A nanobody against a SpoIIAA-like protein from Pontibacter

A tryptophan projects from a helix of this SpoIIAA-like protein from Pontibacter, its broad indole ring close to a β-strand and several lysines. The binder directed at this site is a nanobody. All the structures and effects described here are predictions from a model, untested by experiment.

Target sequence: MDKQELRKSNGDVFFEAERATDNSFICVNWIGVQSLESIVMGGNLLLAMLRKQSCQTIVNNNHELVGPWEVGINFMAYKWAPEAKVLGVKFFAHILSYGIYGRSSFEAFAPLVKSFFEVASFEDESAAKTWAKVKAAPRKLNS

Starting nanobody: QVQLQESGGGLVQPGGSLRLSCAASGTLFSDNAMGWYRQAPGKERELVASISSDEDTAYAESVEGRFTISRDNVKNTLYLQMNSLKPEDTAMYYCRDDYYGSWGQGTQVTVSS

Modelled complex:
């Protein structure tokens, strides 16, 4: 199982990434308050996972994310997203954090990456993963 | 705010066909990926079919070859053509704008002999 985590200096996990066993998606969880540095570290770990084995779909889970994350949007949109597209990412399922700030951060991010990926938003993990599995299915007419 | 209204559900015998429609308003329909989802009693909602703004399609394995998703960007309408219906297809069917996360109210499809 390709599972990775990152910790702050105090030992708290701030980022988890796990590849589904059928490689239909990589699910990432952002935990707690994020800084630009933590977003860069998590984003680069995800790129490293994609370099080892491509995956067309990212399930980005912000349920445990605390506070706004706009400080990381320029990195994610202008550095991370173009590289992820080159590595084969086509689909980005975003699971909103709780409360009103989750949607506002998503709405600042999503327009910047629509040209790289098909972007979908969800309030629950089950719907996002079901969507990701369908999008990962081989398209016989295009192969 | 996106508003979605499904229609075309009903009672049909196994092997029959139905065409679902979803009228969209309040958005740039042509710019957004759309999907049809279904929920049977006691089960979670599942994606049945998806269509991108470029009309790339994807289908759940259980319906591939039987269902066809399409869109009419002039009428702002999403369609699901359902052929060779089975009792297992019985569910409430929902239209969704996958970018905004907006759901329709649903239309019931019942397949029984």
């Amino acid at each position: 199982m390709d599972k990775q985590e990152l910790r702050k200096s105090n030992g708290d996990v701030f980022f988890e990434a796990e590849r589904a066993t059928d490689n239909s998606f990589i699910c990432v969880n952002w935990i707690g308050v994020q800084s630009l540095e933590s977003i860069v570290m998590g984003g680069n770990l995800l790129l490293a996972m994609l370099r080892k084995q491509s995956c067309q779909t990212i399930v980005n889970n912000n349920h445990e994310l605390v506070g706004p994350w706009e400080v990381g949007i320029n990195f994610m949109a202008y550095k991370w997203a173009p590289e992820a597209k080159v590595l084969g990412v086509k689909f980005f399922a975003h699971i909103l954090s709780y409360g009103i700030y989750g949607r506002s951060s998503f709405e600042a991010f999503a327009p910047l990456v629509k040209s790289f990926f098909e972007v979908a938003s969800f309030e629950d993990e089950s719907a996002a993963k079901t969507w990701a599995k369908v999008k990962a299915a081989p398209r016989k007419l295009n192969s | 705010q996106v508003q979605l209204q499904e229609s075309g559900g009903g009672l049909v015998q196994p092997g029959g066909s139905l065409r679902l429609s979803c009228a969209a308003s309040g958005t740039l329909f042509s710019d957004n990926a759309m999907g049809w989802y279904r929920q049977a009693p006691g089960k979670e909602r599942e994606l049945v079919a998806s269509i991108s703004s470029d009309e790339d399609t994807a289908y759940a394995e259980s319906v591939e070859g039987r269902f066809t998703i399409s869109r009419d960007n002039v009428k702002n309408t999403l369609y699901l053509q359902m052929n060779s219906l089975k009792p297992e297809d019985t569910a409430m069917y929902y239209c969704r704008d996958d970018y905004y996360g907006s759901w329709g109210q649903g239309t019931q499809v019942t397949v029984s002999s």

Residues are numbered sequentially along each chain, not by an antibody convention. At the start, the nanobody's CDR3 loop pairs with the target's strand at Ser121 and reaches the tryptophan, Trp131. CDR1 meets the target's Lys114 and Glu118, and CDR2 meets Lys135 and Arg139. Every mutation is made in the nanobody, and each round is compared with the best design so far.

The first round changes Tyr99 to Asp in CDR3, which is expected to hurt. The tyrosine lies against the target's Ala110, Lys114 and Val119. Aspartate trades this packing for a salt bridge with Lys114, while the nanobody's residues 31 and 32 lose their hydrogen bonds to that lysine. The charge pair apparently does not cover these losses, and the starting design stays.

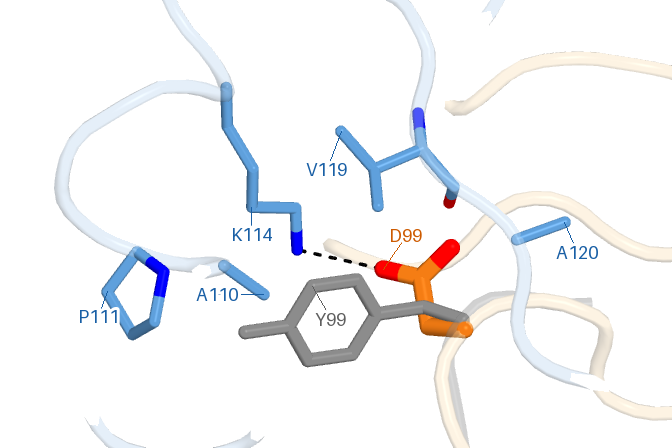
Tyr99 to Asp near Ala110, Lys114 and Val119, with the old side chain gray, the new one orange and target residues blue. These views use one predicted model apiece and draw its polar contacts as dashes; the discussion ignores those that don't recur across predictions.

Ala33 to Ser, in CDR1, is predicted to be helpful. Serine still rests against the target's Glu118 and adds a hydrogen bond to it. A hydroxyl probably suits this spot because it gives the carboxylate a partner with little extra bulk. The mutation is carried forward.

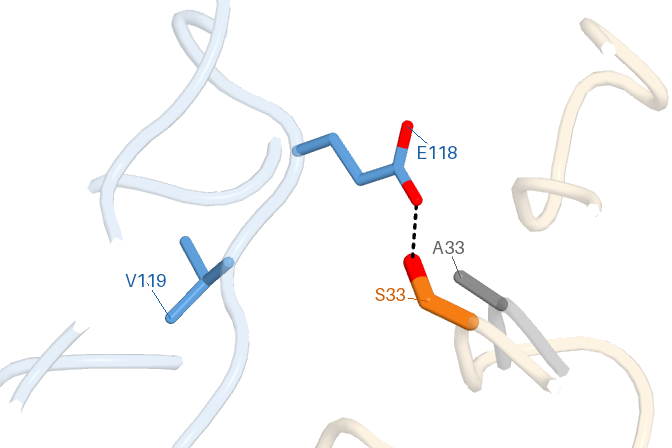
Ala33 to Ser beside the target's Glu118 and Val119.

In CDR3, Asp98 to Gln is predicted to be very damaging. The backbone pairing with the target's Ser121 survives, but the hydrogen bond to Trp131 disappears. The longer polar side chain seems to offer nothing in its place, so aspartate stays.

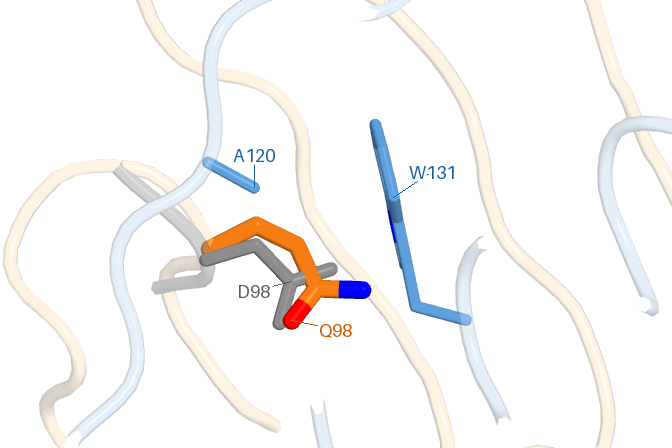
Asp98 to Gln near the target's Ala120 and Trp131.

The next round combines Ser50 to Ala with Tyr59 to Arg in CDR2, and is expected to hurt badly. The serine had hydrogen-bonded to the target's Lys135, while the tyrosine only grazed Val134 and Arg139. The variant has no reliable modelled pose and is dropped. Either the lost hydroxyl or a positive charge near basic residues could be responsible.

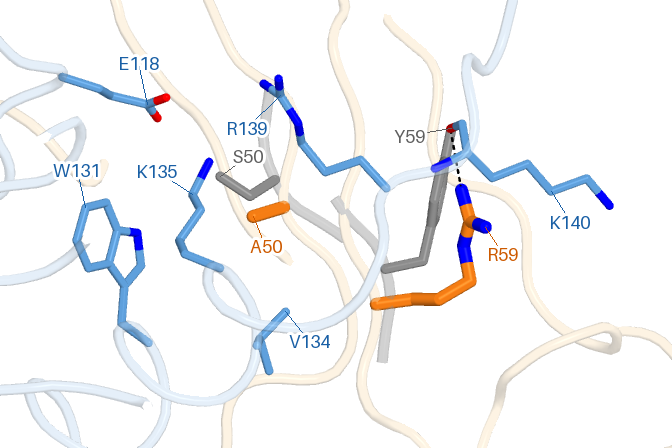
Ser50 to Ala and Tyr59 to Arg near the target's Trp131, Val134, Lys135 and Arg139.

Asp31 to Thr in CDR1, together with Tyr99 to Leu, is predicted to be advantageous. Residue 31 had bonded to the target's Lys114 through its backbone, and threonine now does so through its side chain. Leucine packs against Val119 and keeps the backbone bond to Ser121, preserving some of the tyrosine's nonpolar contact. Both mutations are kept, though their contributions cannot be separated.

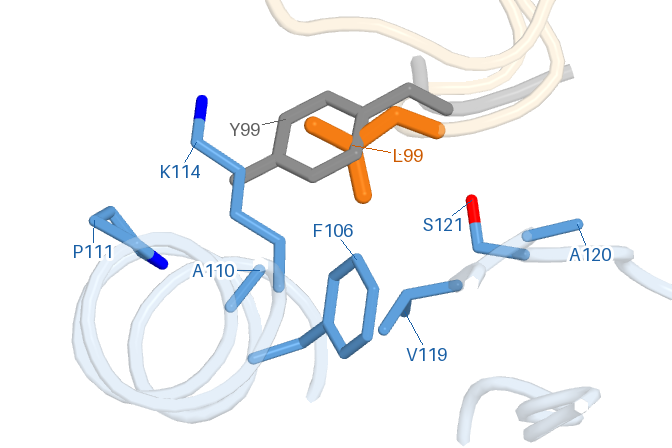
Tyr99 to Leu among the target's Ala110, Lys114, Val119 and Ser121.

Making Ser33 to Lys, Tyr59 to Asn and Asp98 to Leu at once is predicted to be severely harmful. The mutations remove the side chains that bond to the target's Glu118 and Trp131, along with a marginal contact at Val134. No dependable pose emerges to show which matters most, and all three are discarded.

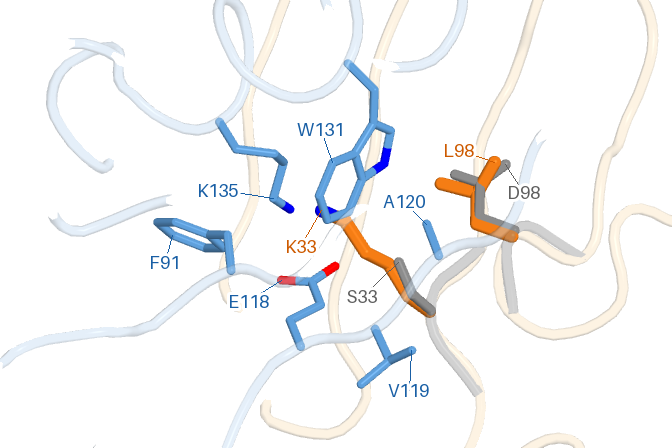
Asp98 to Leu and Ser33 to Lys, laid onto the earlier design's pose near the target's Glu118, Ala120 and Trp131.

Another round joins Leu28 to Asp in CDR1 with Asp98 to Met and Tyr100 to Thr in CDR3, a combination expected to help. Residue 28, previously without a steady contact, forms a salt bridge with the target's Lys114. Methionine gives up the hydrogen bond to Trp131 but packs against that ring, Ala120 and Phe122, and the nanobody's Ser50 now bonds to Trp131. Threonine loses the tyrosine's contacts with Arg103 and Glu107 and only brushes Ser121. This becomes the best design so far.

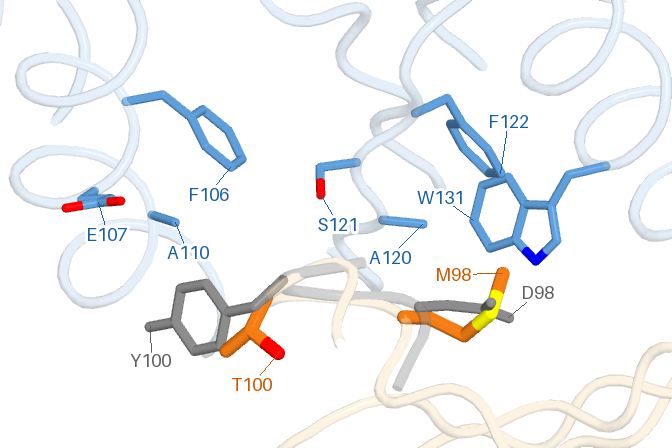
Asp98 to Met and Tyr100 to Thr near the target's Glu107, Ala120, Ser121, Phe122 and Trp131.

Reverting Met98 to Asp is predicted to be harmful. Aspartate regains its hydrogen bond to the target's Trp131, but the packing is lost, as is the nanobody's Ser50 bond to that ring. This isolates a benefit of methionine, which stays, and suggests that filling the nonpolar patch is worth more than aspartate's polar contact.

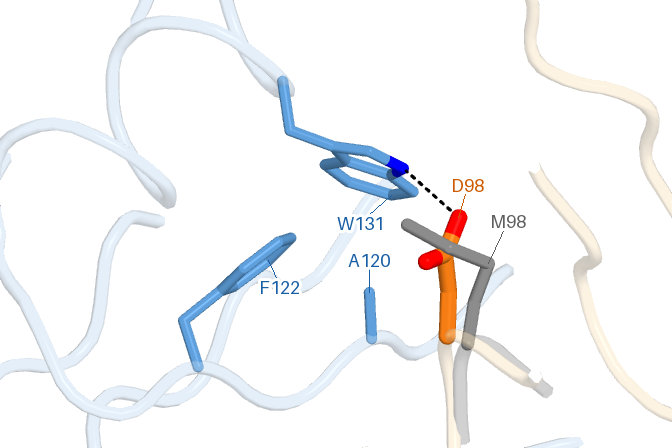
Met98 to Asp beside the target's Ala120, Phe122 and Trp131.

Met98 to Leu is also expected to hurt. Leucine packs against the target's Ala120 but no longer against Phe122 or Trp131, and extra backbone bonds to Ser121 do not compensate. Being nonpolar is apparently not enough, as the unbranched, flexible methionine reaches rings that leucine misses. Methionine is retained.

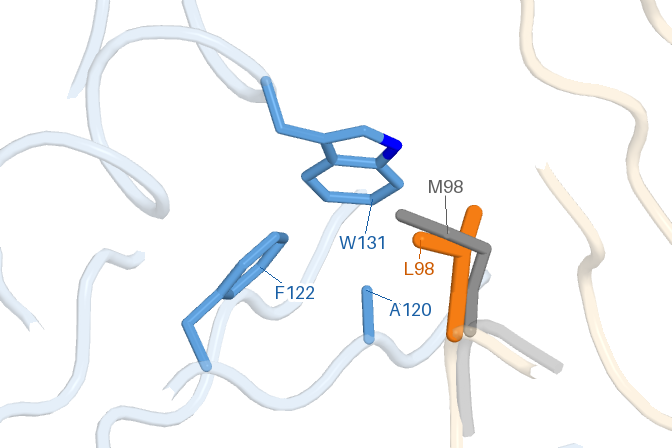
Met98 to Leu beside the target's Ala120, Phe122 and Trp131.

Thr57 to Ile, in CDR2, is predicted to be tolerated, with no clear gain. Threonine skims the target's Ser143, and isoleucine is just as peripheral, near Lys135 and Asn142. The neighboring Asp56 gains contacts with the target's Phe91 and Lys135, including a salt bridge, yet these bring no evident benefit. Threonine stays.

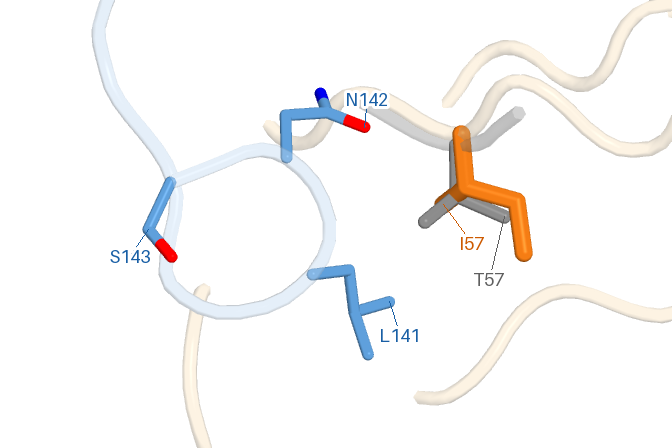
Thr57 to Ile near the target's Leu141, Asn142 and Ser143.

A round of Ser50 to Trp, Ala58 to Val and Leu99 to Trp is predicted to be highly damaging. All three original residues touch the target: Ser50 at Trp131, Ala58 at Val134 and Lys135, and Leu99 at Ala110, Lys114 and Val119. Each replacement is larger, so crowding is plausible, but without a trustworthy pose no single mutation can be blamed. None is kept.

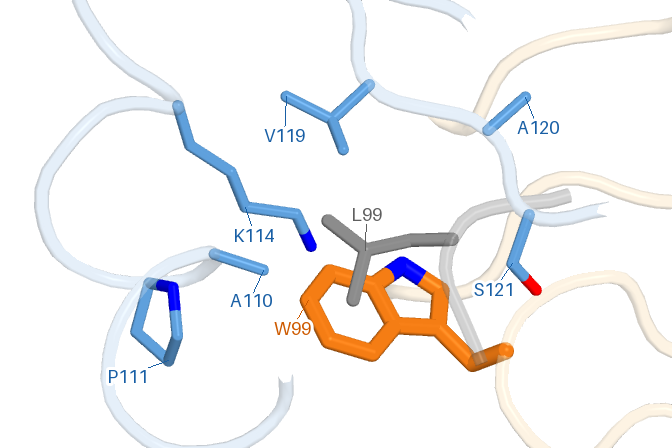
Leu99 to Trp among the target's Ala110, Lys114, Val119 and Ser121.

Changing Thr31 to Val is expected to hurt. Valine has nearly the same shape but lacks the hydroxyl, so it lies against the target's Lys114 without a hydrogen bond. The nanobody's Asp28 also loses its salt bridge there. The hydroxyl may help hold the lysine among its polar partners, and threonine remains.

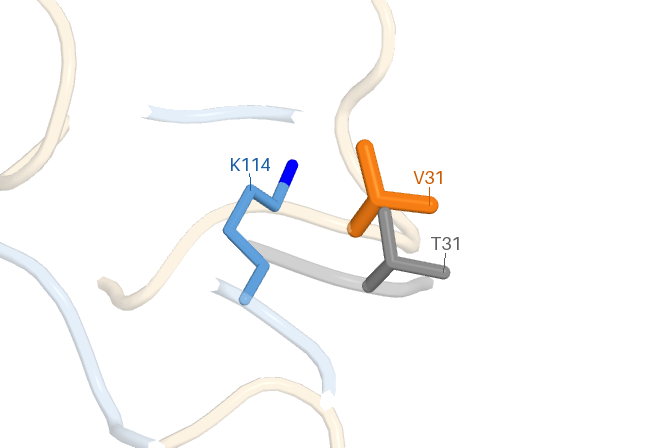
Thr31 to Val beside the target's Lys114.

Leu99 to Asn is predicted to be strongly harmful. Asparagine gains a hydrogen bond to the backbone of the target's Val119 but loses the packing on Ala110, Lys114 and Val119. As with aspartate here, a polar contact seems a poor substitute for covering nonpolar surface. Leucine stays.

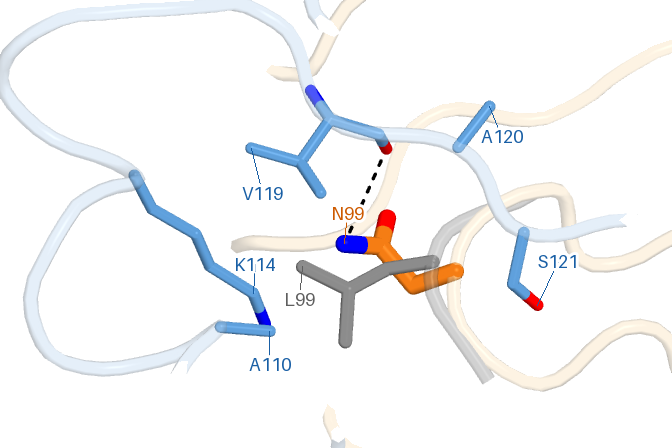
Leu99 to Asn near the target's Ala110, Lys114, Val119 and Ser121.

In CDR2, Asp56 to Lys is expected to hurt greatly. The aspartate sits close to the like charge of the target's Glu118, so reversing it might look attractive, yet the variant finds no convincing pose. Repulsion from the target's nearby Lys135 is one possibility, though the contacts do not settle the cause. The mutation is dropped.

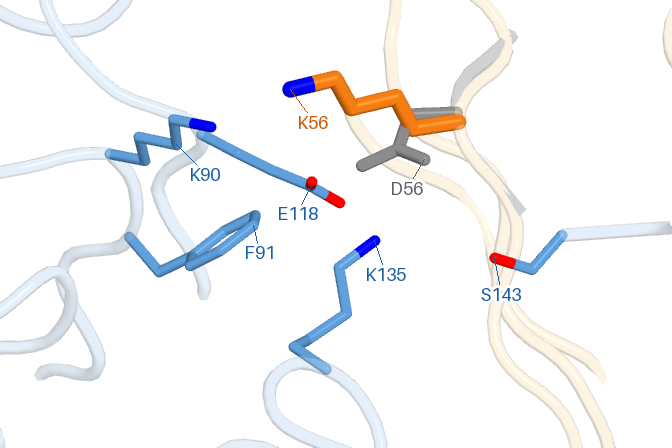
Asp56 to Lys, laid onto the earlier design's pose near the target's Lys90, Phe91, Glu118 and Lys135.

Asn32 to Arg, in CDR1, is predicted to be very damaging. A hydrogen bond to the target's Lys114 gives way to two positive charges in close proximity, and the nanobody's Asp28 and Thr31 lose their bonds to the lysine too. Repulsion probably disrupts the whole cluster, and asparagine is retained.

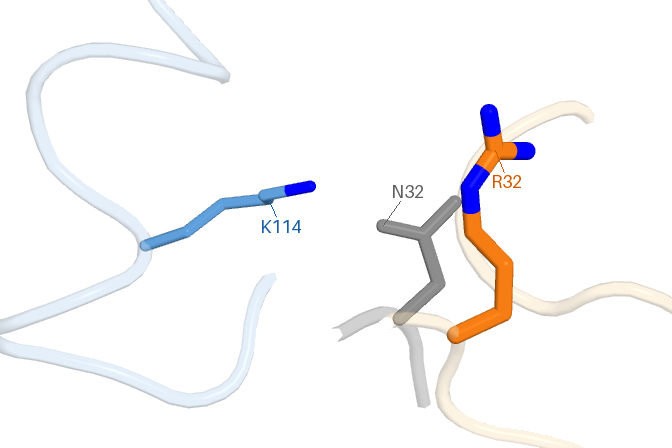
Asn32 to Arg beside the target's Lys114.

The best design overall carries Leu28 to Asp, Asp31 to Thr, Ala33 to Ser, Asp98 to Met, Tyr99 to Leu and Tyr100 to Thr. It is predicted to be far better than the start, and its interface is modelled with confidence.

Final nanobody: QVQLQESGGGLVQPGGSLRLSCAASGTDFSTNSMGWYRQAPGKERELVASISSDEDTAYAESVEGRFTISRDNVKNTLYLQMNSLKPEDTAMYYCRDMLTGSWGQGTQVTVSS

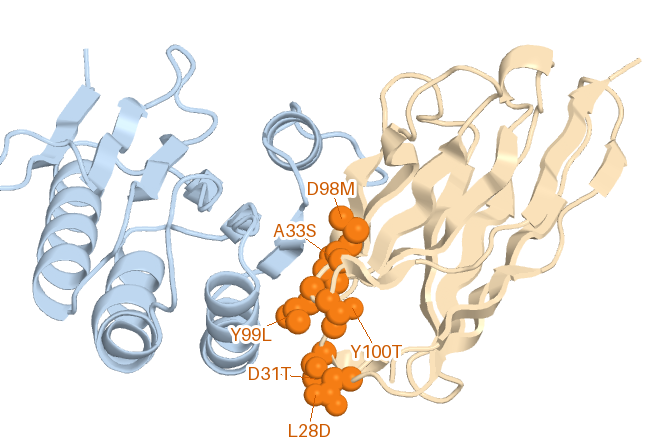
The final complex, with the target pale blue, the binder pale orange and side chains that differ from the start as orange spheres.

For this target, the predictions favor a CDR3 that bonds to the backbone of Ser121 and covers the nonpolar surface on either side. Binder position 98 does best with a long, flexible methionine reaching Ala120, Phe122 and Trp131, and position 99 with a nonpolar residue such as leucine over Ala110 and Val119. The target's Lys114 is best met by acidic or neutral polar partners, here Asp28, Thr31 and Asn32, and its Glu118 by a small hydroxyl at position 33. The binder's Leu47, Ser50 and Ala58 complete the interface along the Trp131 helix. The predictions argue against short polar side chains at 99, glutamine at 98, loss of the hydroxyl at 31 and positive charge at 32 or 56, and less certainly against enlarging several closely packed residues at once.